Interviewer: The target is a bacterial mRNA interferase: MKRGEIWWVSLDPTQGSEIKKIRPCLVLTNDTLNRLRKTVFVVPLSTAAKSHPPITVEVVCQNKPAVAIVDQVRAVGKHRLKSKIEQSSVKTFTTVTKALSDILEIA

The starting minibinder is: MSPEELKRMADELENSPELMRLFESMSPEENREWMRKKLAEMRAAGMTFDQLFILGLALYTFYLAVNR

Predicted complex (target, then binder):
Amino acid sequence: MKRGEIWWVSLDPTQGSEIKKIRPCLVLTNDTLNRLRKTVFVVPLSTAAKSHPPITVEVVCQNKPAVAIVDQVRAVGKHRLKSKIEQSSVKTFTTVTKALSDILEIA
Amino acid sequence: MSPEELKRMADELENSPELMRLFESMSPEENREWMRKKLAEMRAAGMTFDQLFILGLALYTFYLAVNR
Repeated sequence: MKRGEIWWVSLDPTQGSEIKKIRPCLVLTNDTLNRLRKTVFVVPLSTAAKSHPPITVEVVCQNKPAVAIVDQVRAVGKHRLKSKIEQSSVKTFTTVTKALSDILEIA
Repeated sequence: MSPEELKRMADELENSPELMRLFESMSPEENREWMRKKLAEMRAAGMTFDQLFILGLALYTFYLAVNR
């Protein structure tokens, strides 16, 4: 997997609170760390959520509107990335990374 | 810093019981201020924006885990 790719990711459904097994997620970590580490940082996407920047931001996935839920960013084991959907647009990736950079106050 | 050093720092932050206990001892606001100060120190030490971003994600996932 490479930075900026969107993948089907198996999120951990350990309890009845998790009813979704696979979700599209945007890969945030650079290609070198993605190769060297066992985990990658991802942000889940949703078609049902409303955008409330900077916590949720509007993006495009498979040419359809979606919302990146940036306060659900998490490290996931690489084995959970099941299949690649696409490479995100520069606009999508920049929108998400800007939101996270603002939350972290490093912009 | 080298990619290997960045990996080592990210691994250490992701798996730090000491950091988990520290965050658990503070309020959500104190957690955010601690992270802000740490990232500012890293920037002052010459880390690039990408390095700050990646290490910041590691810290923020701790914040989210503790304050969920």

Designer: Every structure and every shift in binding here comes from computation, not measurement.

Interviewer: The first candidate has D to G at position 50 and G to R at position 56, both in helix 4. What do the originals touch?

Designer: D50 forms a salt bridge with the target's R3 and a hydrogen bond to N30, while G56 grazes its L104. The predicted effect is strongly negative, with no reliable pose. Losing the acid or crowding L104 could each be responsible.

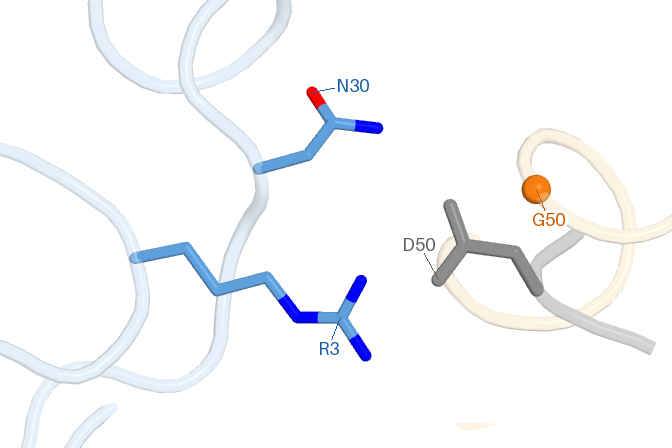
D to G at position 50 beside target R3 and N30, with old side chains gray, new ones orange and target residues blue. Throughout, dashed lines are the polar contacts of just the one model drawn; a bond that most other predictions lack is treated as absent in the text.

Interviewer: What about P to L at position 3 and R to Y at position 36?

Designer: P3, in helix 1, rests on target T32, and R36, in helix 3, on target E105. The pair is expected to hurt badly, leaving the pose uncertain. Removing a positive charge near E105 may contribute.

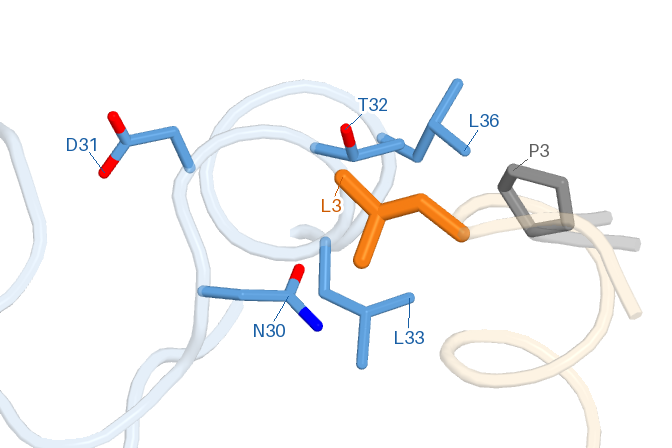
P to L at position 3, overlaid on the earlier pose near target T32 and L33.

Interviewer: Next come L to F at position 6, K to A at position 7 and D to E at position 50.

Designer: L6 touches target L33, K7 lies against target L36 and R37, and D50 holds R3 and N30. This is predicted to boost binding and becomes the incumbent. Those partners all stay, E50 also packs against N30, and binder E4 reaches L36, though binder R43 loses its hydrogen bond to I106. Removing a lysine beside an arginine may ease repulsion, but the credit is shared.

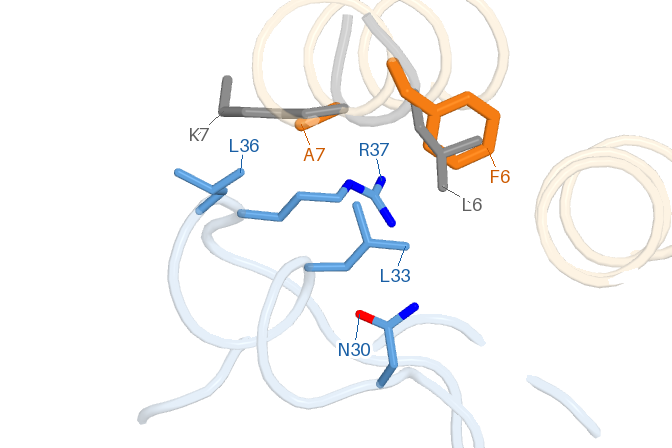
L to F at position 6 and K to A at position 7, near target L33, L36 and R37.

Interviewer: And F to Y at position 6 with D to E at position 11?

Designer: F6 sits on target L33, and D11 pairs with target R37. The combination is computed to be unfavorable. Y6 still meets L33, but E11 loses the salt bridge. That loss, or a hydroxyl beside leucine, could be the cost.

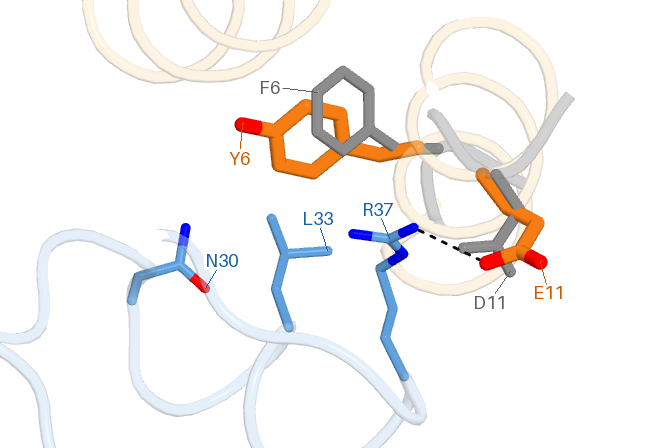
F to Y at position 6 and D to E at position 11, near target L33 and R37.

Interviewer: Suppose we take F to Y at position 53 and G to W at position 56.

Designer: F53 nestles among target T97, L100 and I106, with G56 near L104. Predicted binding diminishes sharply, and no trustworthy pose emerges. This largely nonpolar patch may lack room for the hydroxyl, the tryptophan or both.

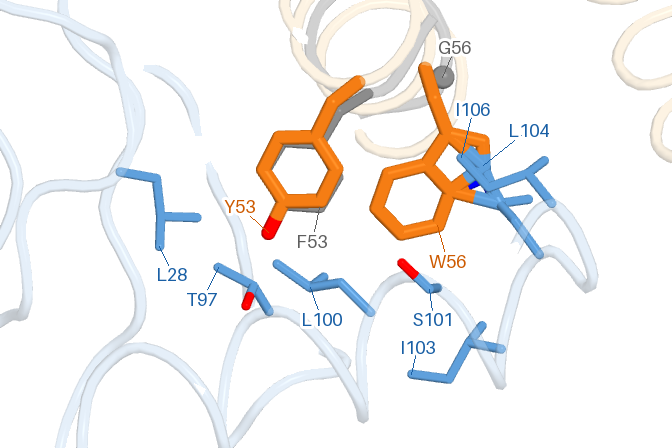
F to Y at position 53 and G to W at position 56, near target L100, L104 and I106.

Interviewer: How about D to N at position 11, E to L at position 14 and L to V at position 39?

Designer: Both acids pair with target R37, and E14 also touches F41. Binder L39 covers target L104 and I106. The set is computed to be highly unfavorable, without a dependable pose. Depriving R37 of both acids is a plausible cause.

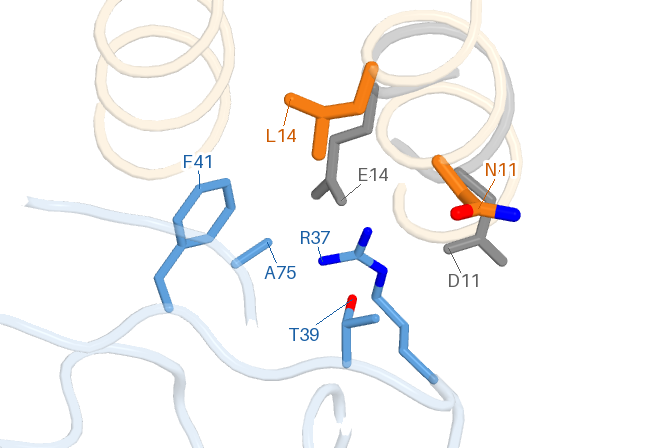
D to N at position 11 and E to L at position 14, overlaid on the earlier pose near target R37 and F41.

Interviewer: Now D to E at position 11, Y to F at position 60 and T to S at position 61.

Designer: D11 pairs with target R37, Y60 lies on V73, I103 and L104, and T61 touches F41. The predicted effect is neutral. F60 keeps those partners, E11 and S61 make only faint contact, and binder R36 gains a salt bridge to E105. Y60's hydroxyl seems dispensable.

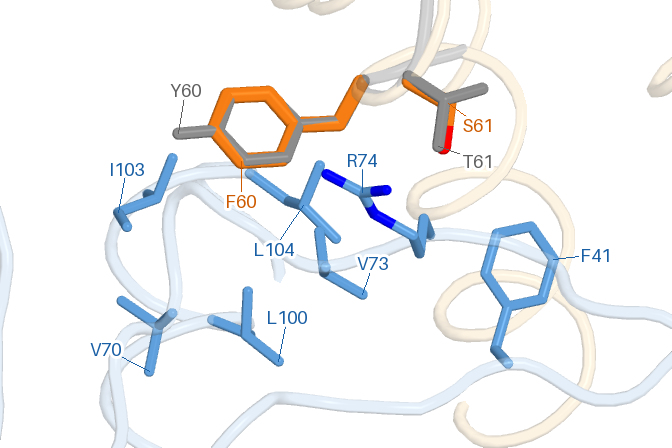
Y to F at position 60 and T to S at position 61, near target F41, V73, I103 and L104.

Interviewer: Take G to F at position 56 and L to F at position 57.

Designer: G56 skims target L104, and L57 fits among L28, F41 and L100. These are expected to hurt greatly, and the pose is unresolved. The rings probably overfill a snug surface.

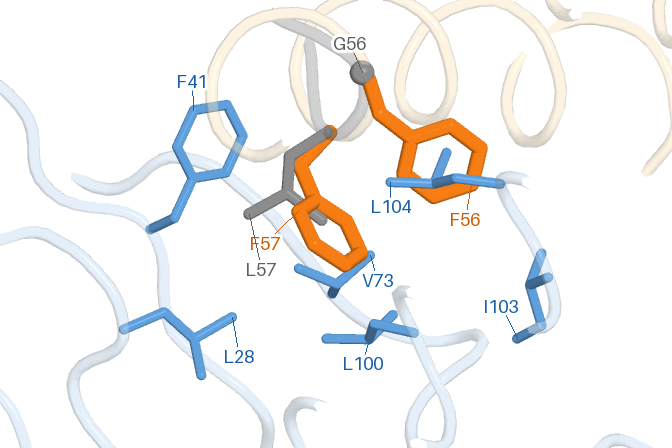
G to F at position 56 and L to F at position 57, overlaid on the earlier pose near target L28, F41 and L104.

Interviewer: What of A to E at position 7 and F to V at position 49?

Designer: A7 meets target L36 and R37, while F49 covers the target's terminal I106 and A107. A steep drop in binding is predicted, with no credible pose. Valine may fall short of the terminus, or glutamate may suit L36 poorly.

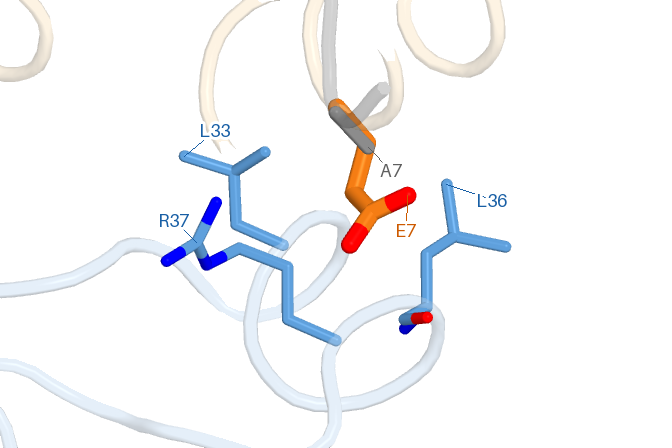
A to E at position 7, near target L33, L36 and R37.

Interviewer: Another candidate has E to R at position 50, L to Y at position 52 and L to V at position 57.

Designer: E50 holds target R3 and N30, L52 brushes I106, and L57 contacts L28, F41 and L100. The predicted effect is severely negative, and placement is uncertain. Arginine would probably repel R3, and valine may leave a gap.

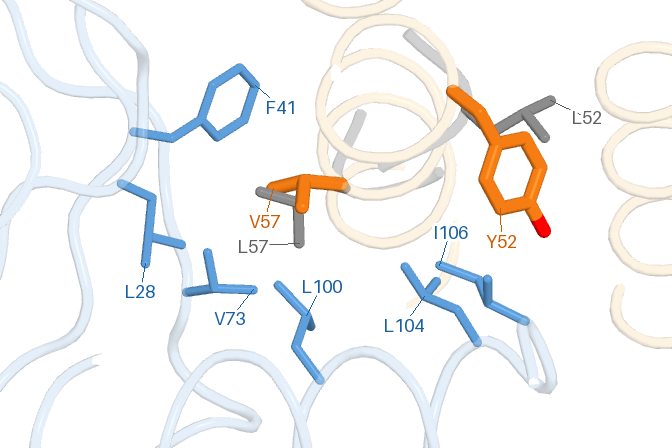
L to Y at position 52 and L to V at position 57, near target L28, F41, L100 and I106.

Interviewer: And F to I at position 49 with I to Q at position 54?

Designer: F49 leans on target I106 and A107, and I54 on T29 and L33. This is computed to be very unfavorable. Q54 keeps its partners and hydrogen-bonds to L28's backbone, but I49 has no lasting contact. Releasing the terminus or burying an amide may outweigh that bond.

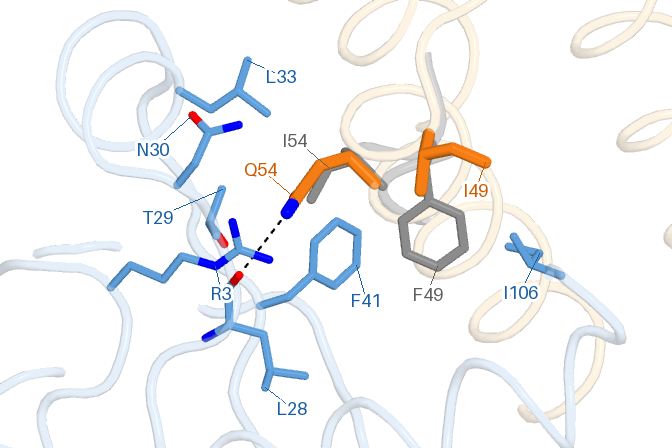
F to I at position 49 and I to Q at position 54, near target L28, L33 and I106.

Interviewer: Consider L to I at position 52, I to L at position 54 and Y to L at position 60.

Designer: L52 grazes target I106, I54 meets T29 and L33, and Y60 spans V73, I103 and L104. Together they are predicted to diminish binding greatly. All those partners remain, and I52 packs on I106, so the contacts don't explain it.

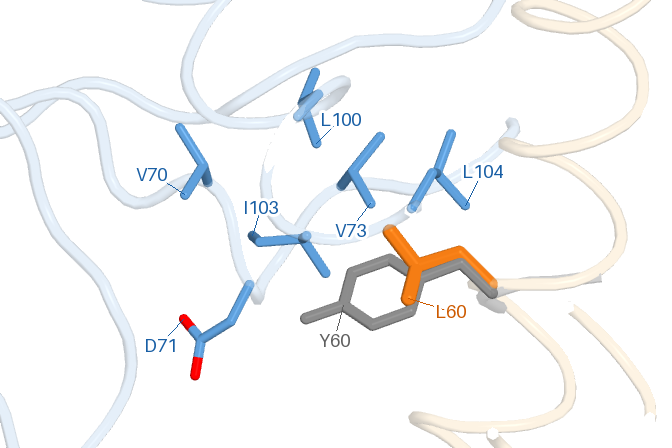
Y to L at position 60, near target V73, I103 and L104.

Interviewer: What about F to Y at position 6 and Y to M at position 60?

Designer: F6 touches target L33, and Y60 covers V73, I103 and L104. The pair is expected to hurt considerably. Y6 keeps L33, while M60 trades V73 for L100. Alongside the leucine and phenylalanine results, this suggests position 60 needs a ring, though Y6 may share the blame.

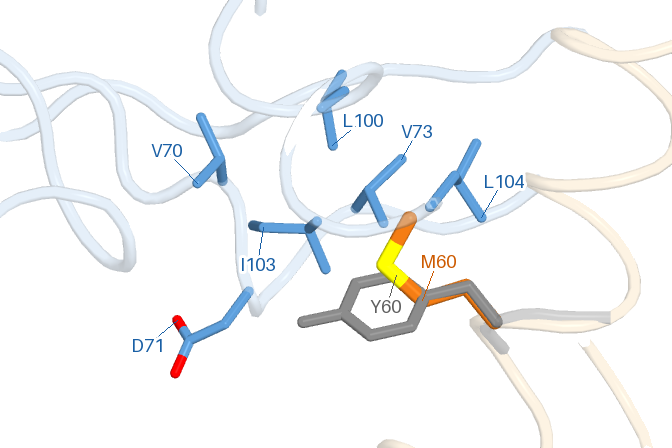
Y to M at position 60, near target V73, L100, I103 and L104.

Interviewer: Then F to H at position 49 and I to V at position 54?

Designer: F49 rests on target I106 and A107, and I54 on T29 and L33. The predicted effect is positive, making this the incumbent. H49 keeps the packing and adds a hydrogen bond to A107's backbone, while V54 retains only L33. A polar ring plausibly suits the chain's end, but neither substitution is isolated.

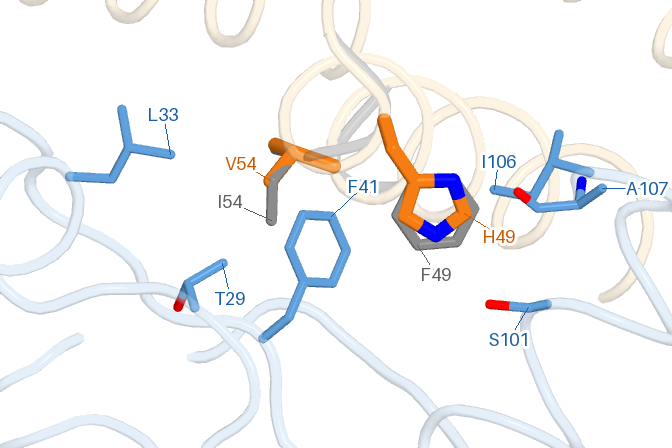
F to H at position 49 and I to V at position 54, near target L33, I106 and A107.

Interviewer: How about E to A at position 29 and K to R at position 37?

Designer: Neither of these helix 3 residues touches the target consistently. Predicted binding is essentially unchanged. Their replacements make no lasting contact either, which probably explains it.

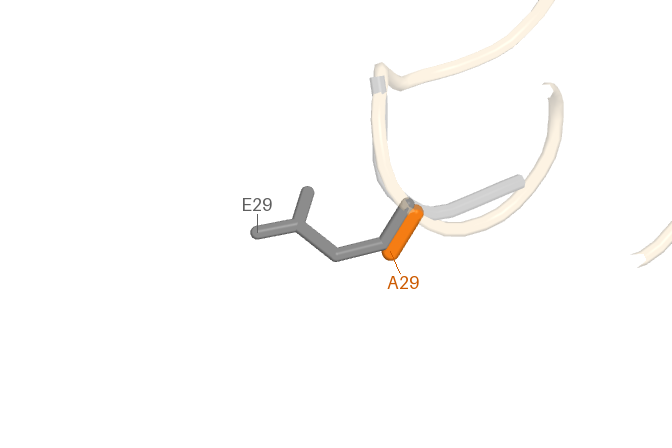
E to A at position 29, with no target residue close enough to draw.

Interviewer: Next, E to Y at position 14 and L to V at position 52.

Designer: E14 pairs with target R37, and L52 skims I106. This is expected to hurt. Y14 moves onto target T39 and A75, and V52 packs on I106 as H49 loses it. The new packing may not repay the missing salt bridge.

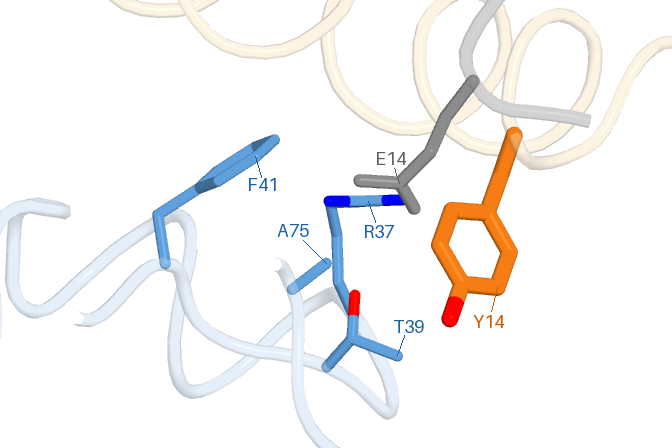
E to Y at position 14, near target R37, T39 and A75.

Interviewer: And E to D at position 14 with G to L at position 56?

Designer: E14 bridges to target R37, and G56 lies just off L104. The computed result is strongly unfavorable. D14 keeps the bridge and hydrogen-bonds to target T39. L56 presses on L104, while H49 and F53 both lose I106, suggesting that bulk at 56 displaces helix 4.

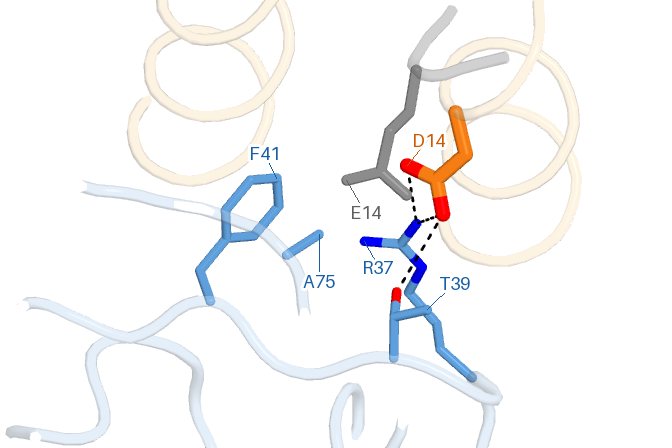
E to D at position 14, near target R37 and T39.

Interviewer: What about A to V at position 58, L to F at position 59 and T to S at position 61?

Designer: A58 brushes target F41, T61 lightly meets F41, V73 and R74, and L59 has no regular partner. The predicted effect is negligible. V58 packs on F41, S61 stays marginal and F59 finds no partner, so these positions appear tolerant.

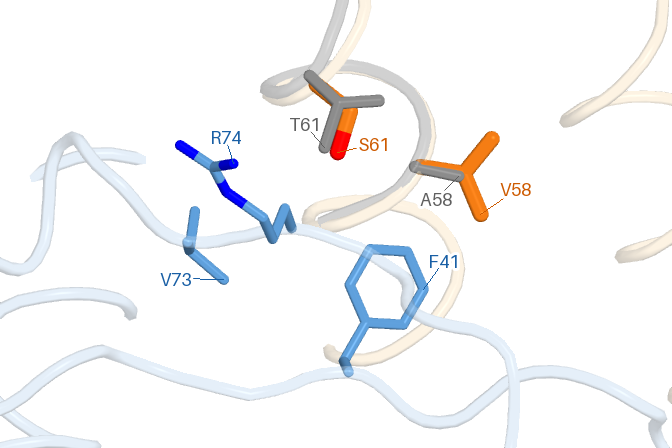
A to V at position 58 and T to S at position 61, near target F41, V73 and R74.

Interviewer: And A to R at position 10 with A to G at position 58?

Designer: A10 grazes target R37, and A58 grazes F41. Binding is expected to stay about level. R10 packs on both and hydrogen-bonds to R37 through its backbone, while G58 remains peripheral. Repulsion between the arginines may cancel the gains.

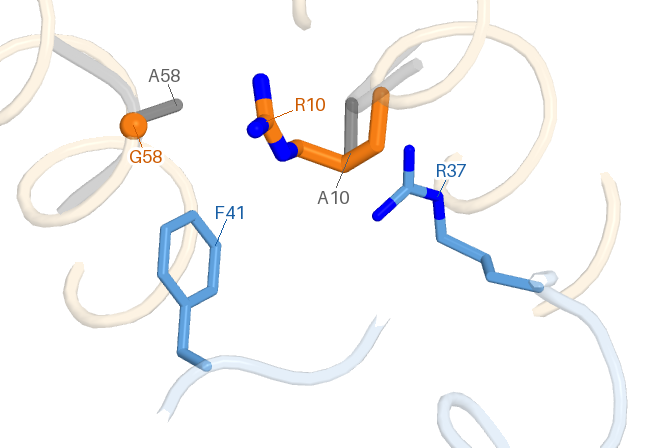
A to R at position 10 and A to G at position 58, near target R37 and F41.

Interviewer: Which design comes out best?

Designer: The incumbent carrying F6, A7, H49, E50 and V54, predicted to bind better than the start through a confidently modelled interface: MSPEEFARMADELENSPELMRLFESMSPEENREWMRKKLAEMRAAGMTHEQLFVLGLALYTFYLAVNR

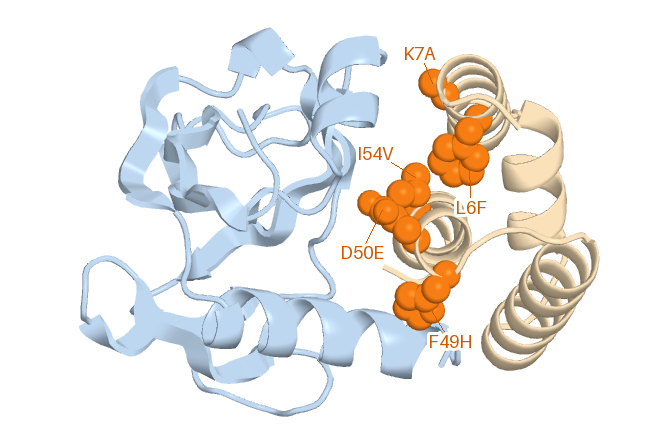
The final complex, target pale blue and binder pale orange, with side chains that differ from the start as orange spheres.

Interviewer: So what does this target want?

Designer: The predictions favor a close-fitting nonpolar face on helix 4: F53 against target L100 and I106, L57 against L28 and F41, an aromatic ring at 60 over V73, I103 and L104, and glycine at 56. Around it, they favor histidine at 49 for the target's terminus, an acid at 50 for R3, acids at 11 and 14 for R37, F6 and V54 on L33, and alanine at 7.

They disfavor bulk at 56, aliphatic replacements at 49 or 60, tyrosine at 6, and removing the acids that face target arginines. Because the substitutions come in groups, each of these preferences is an inference.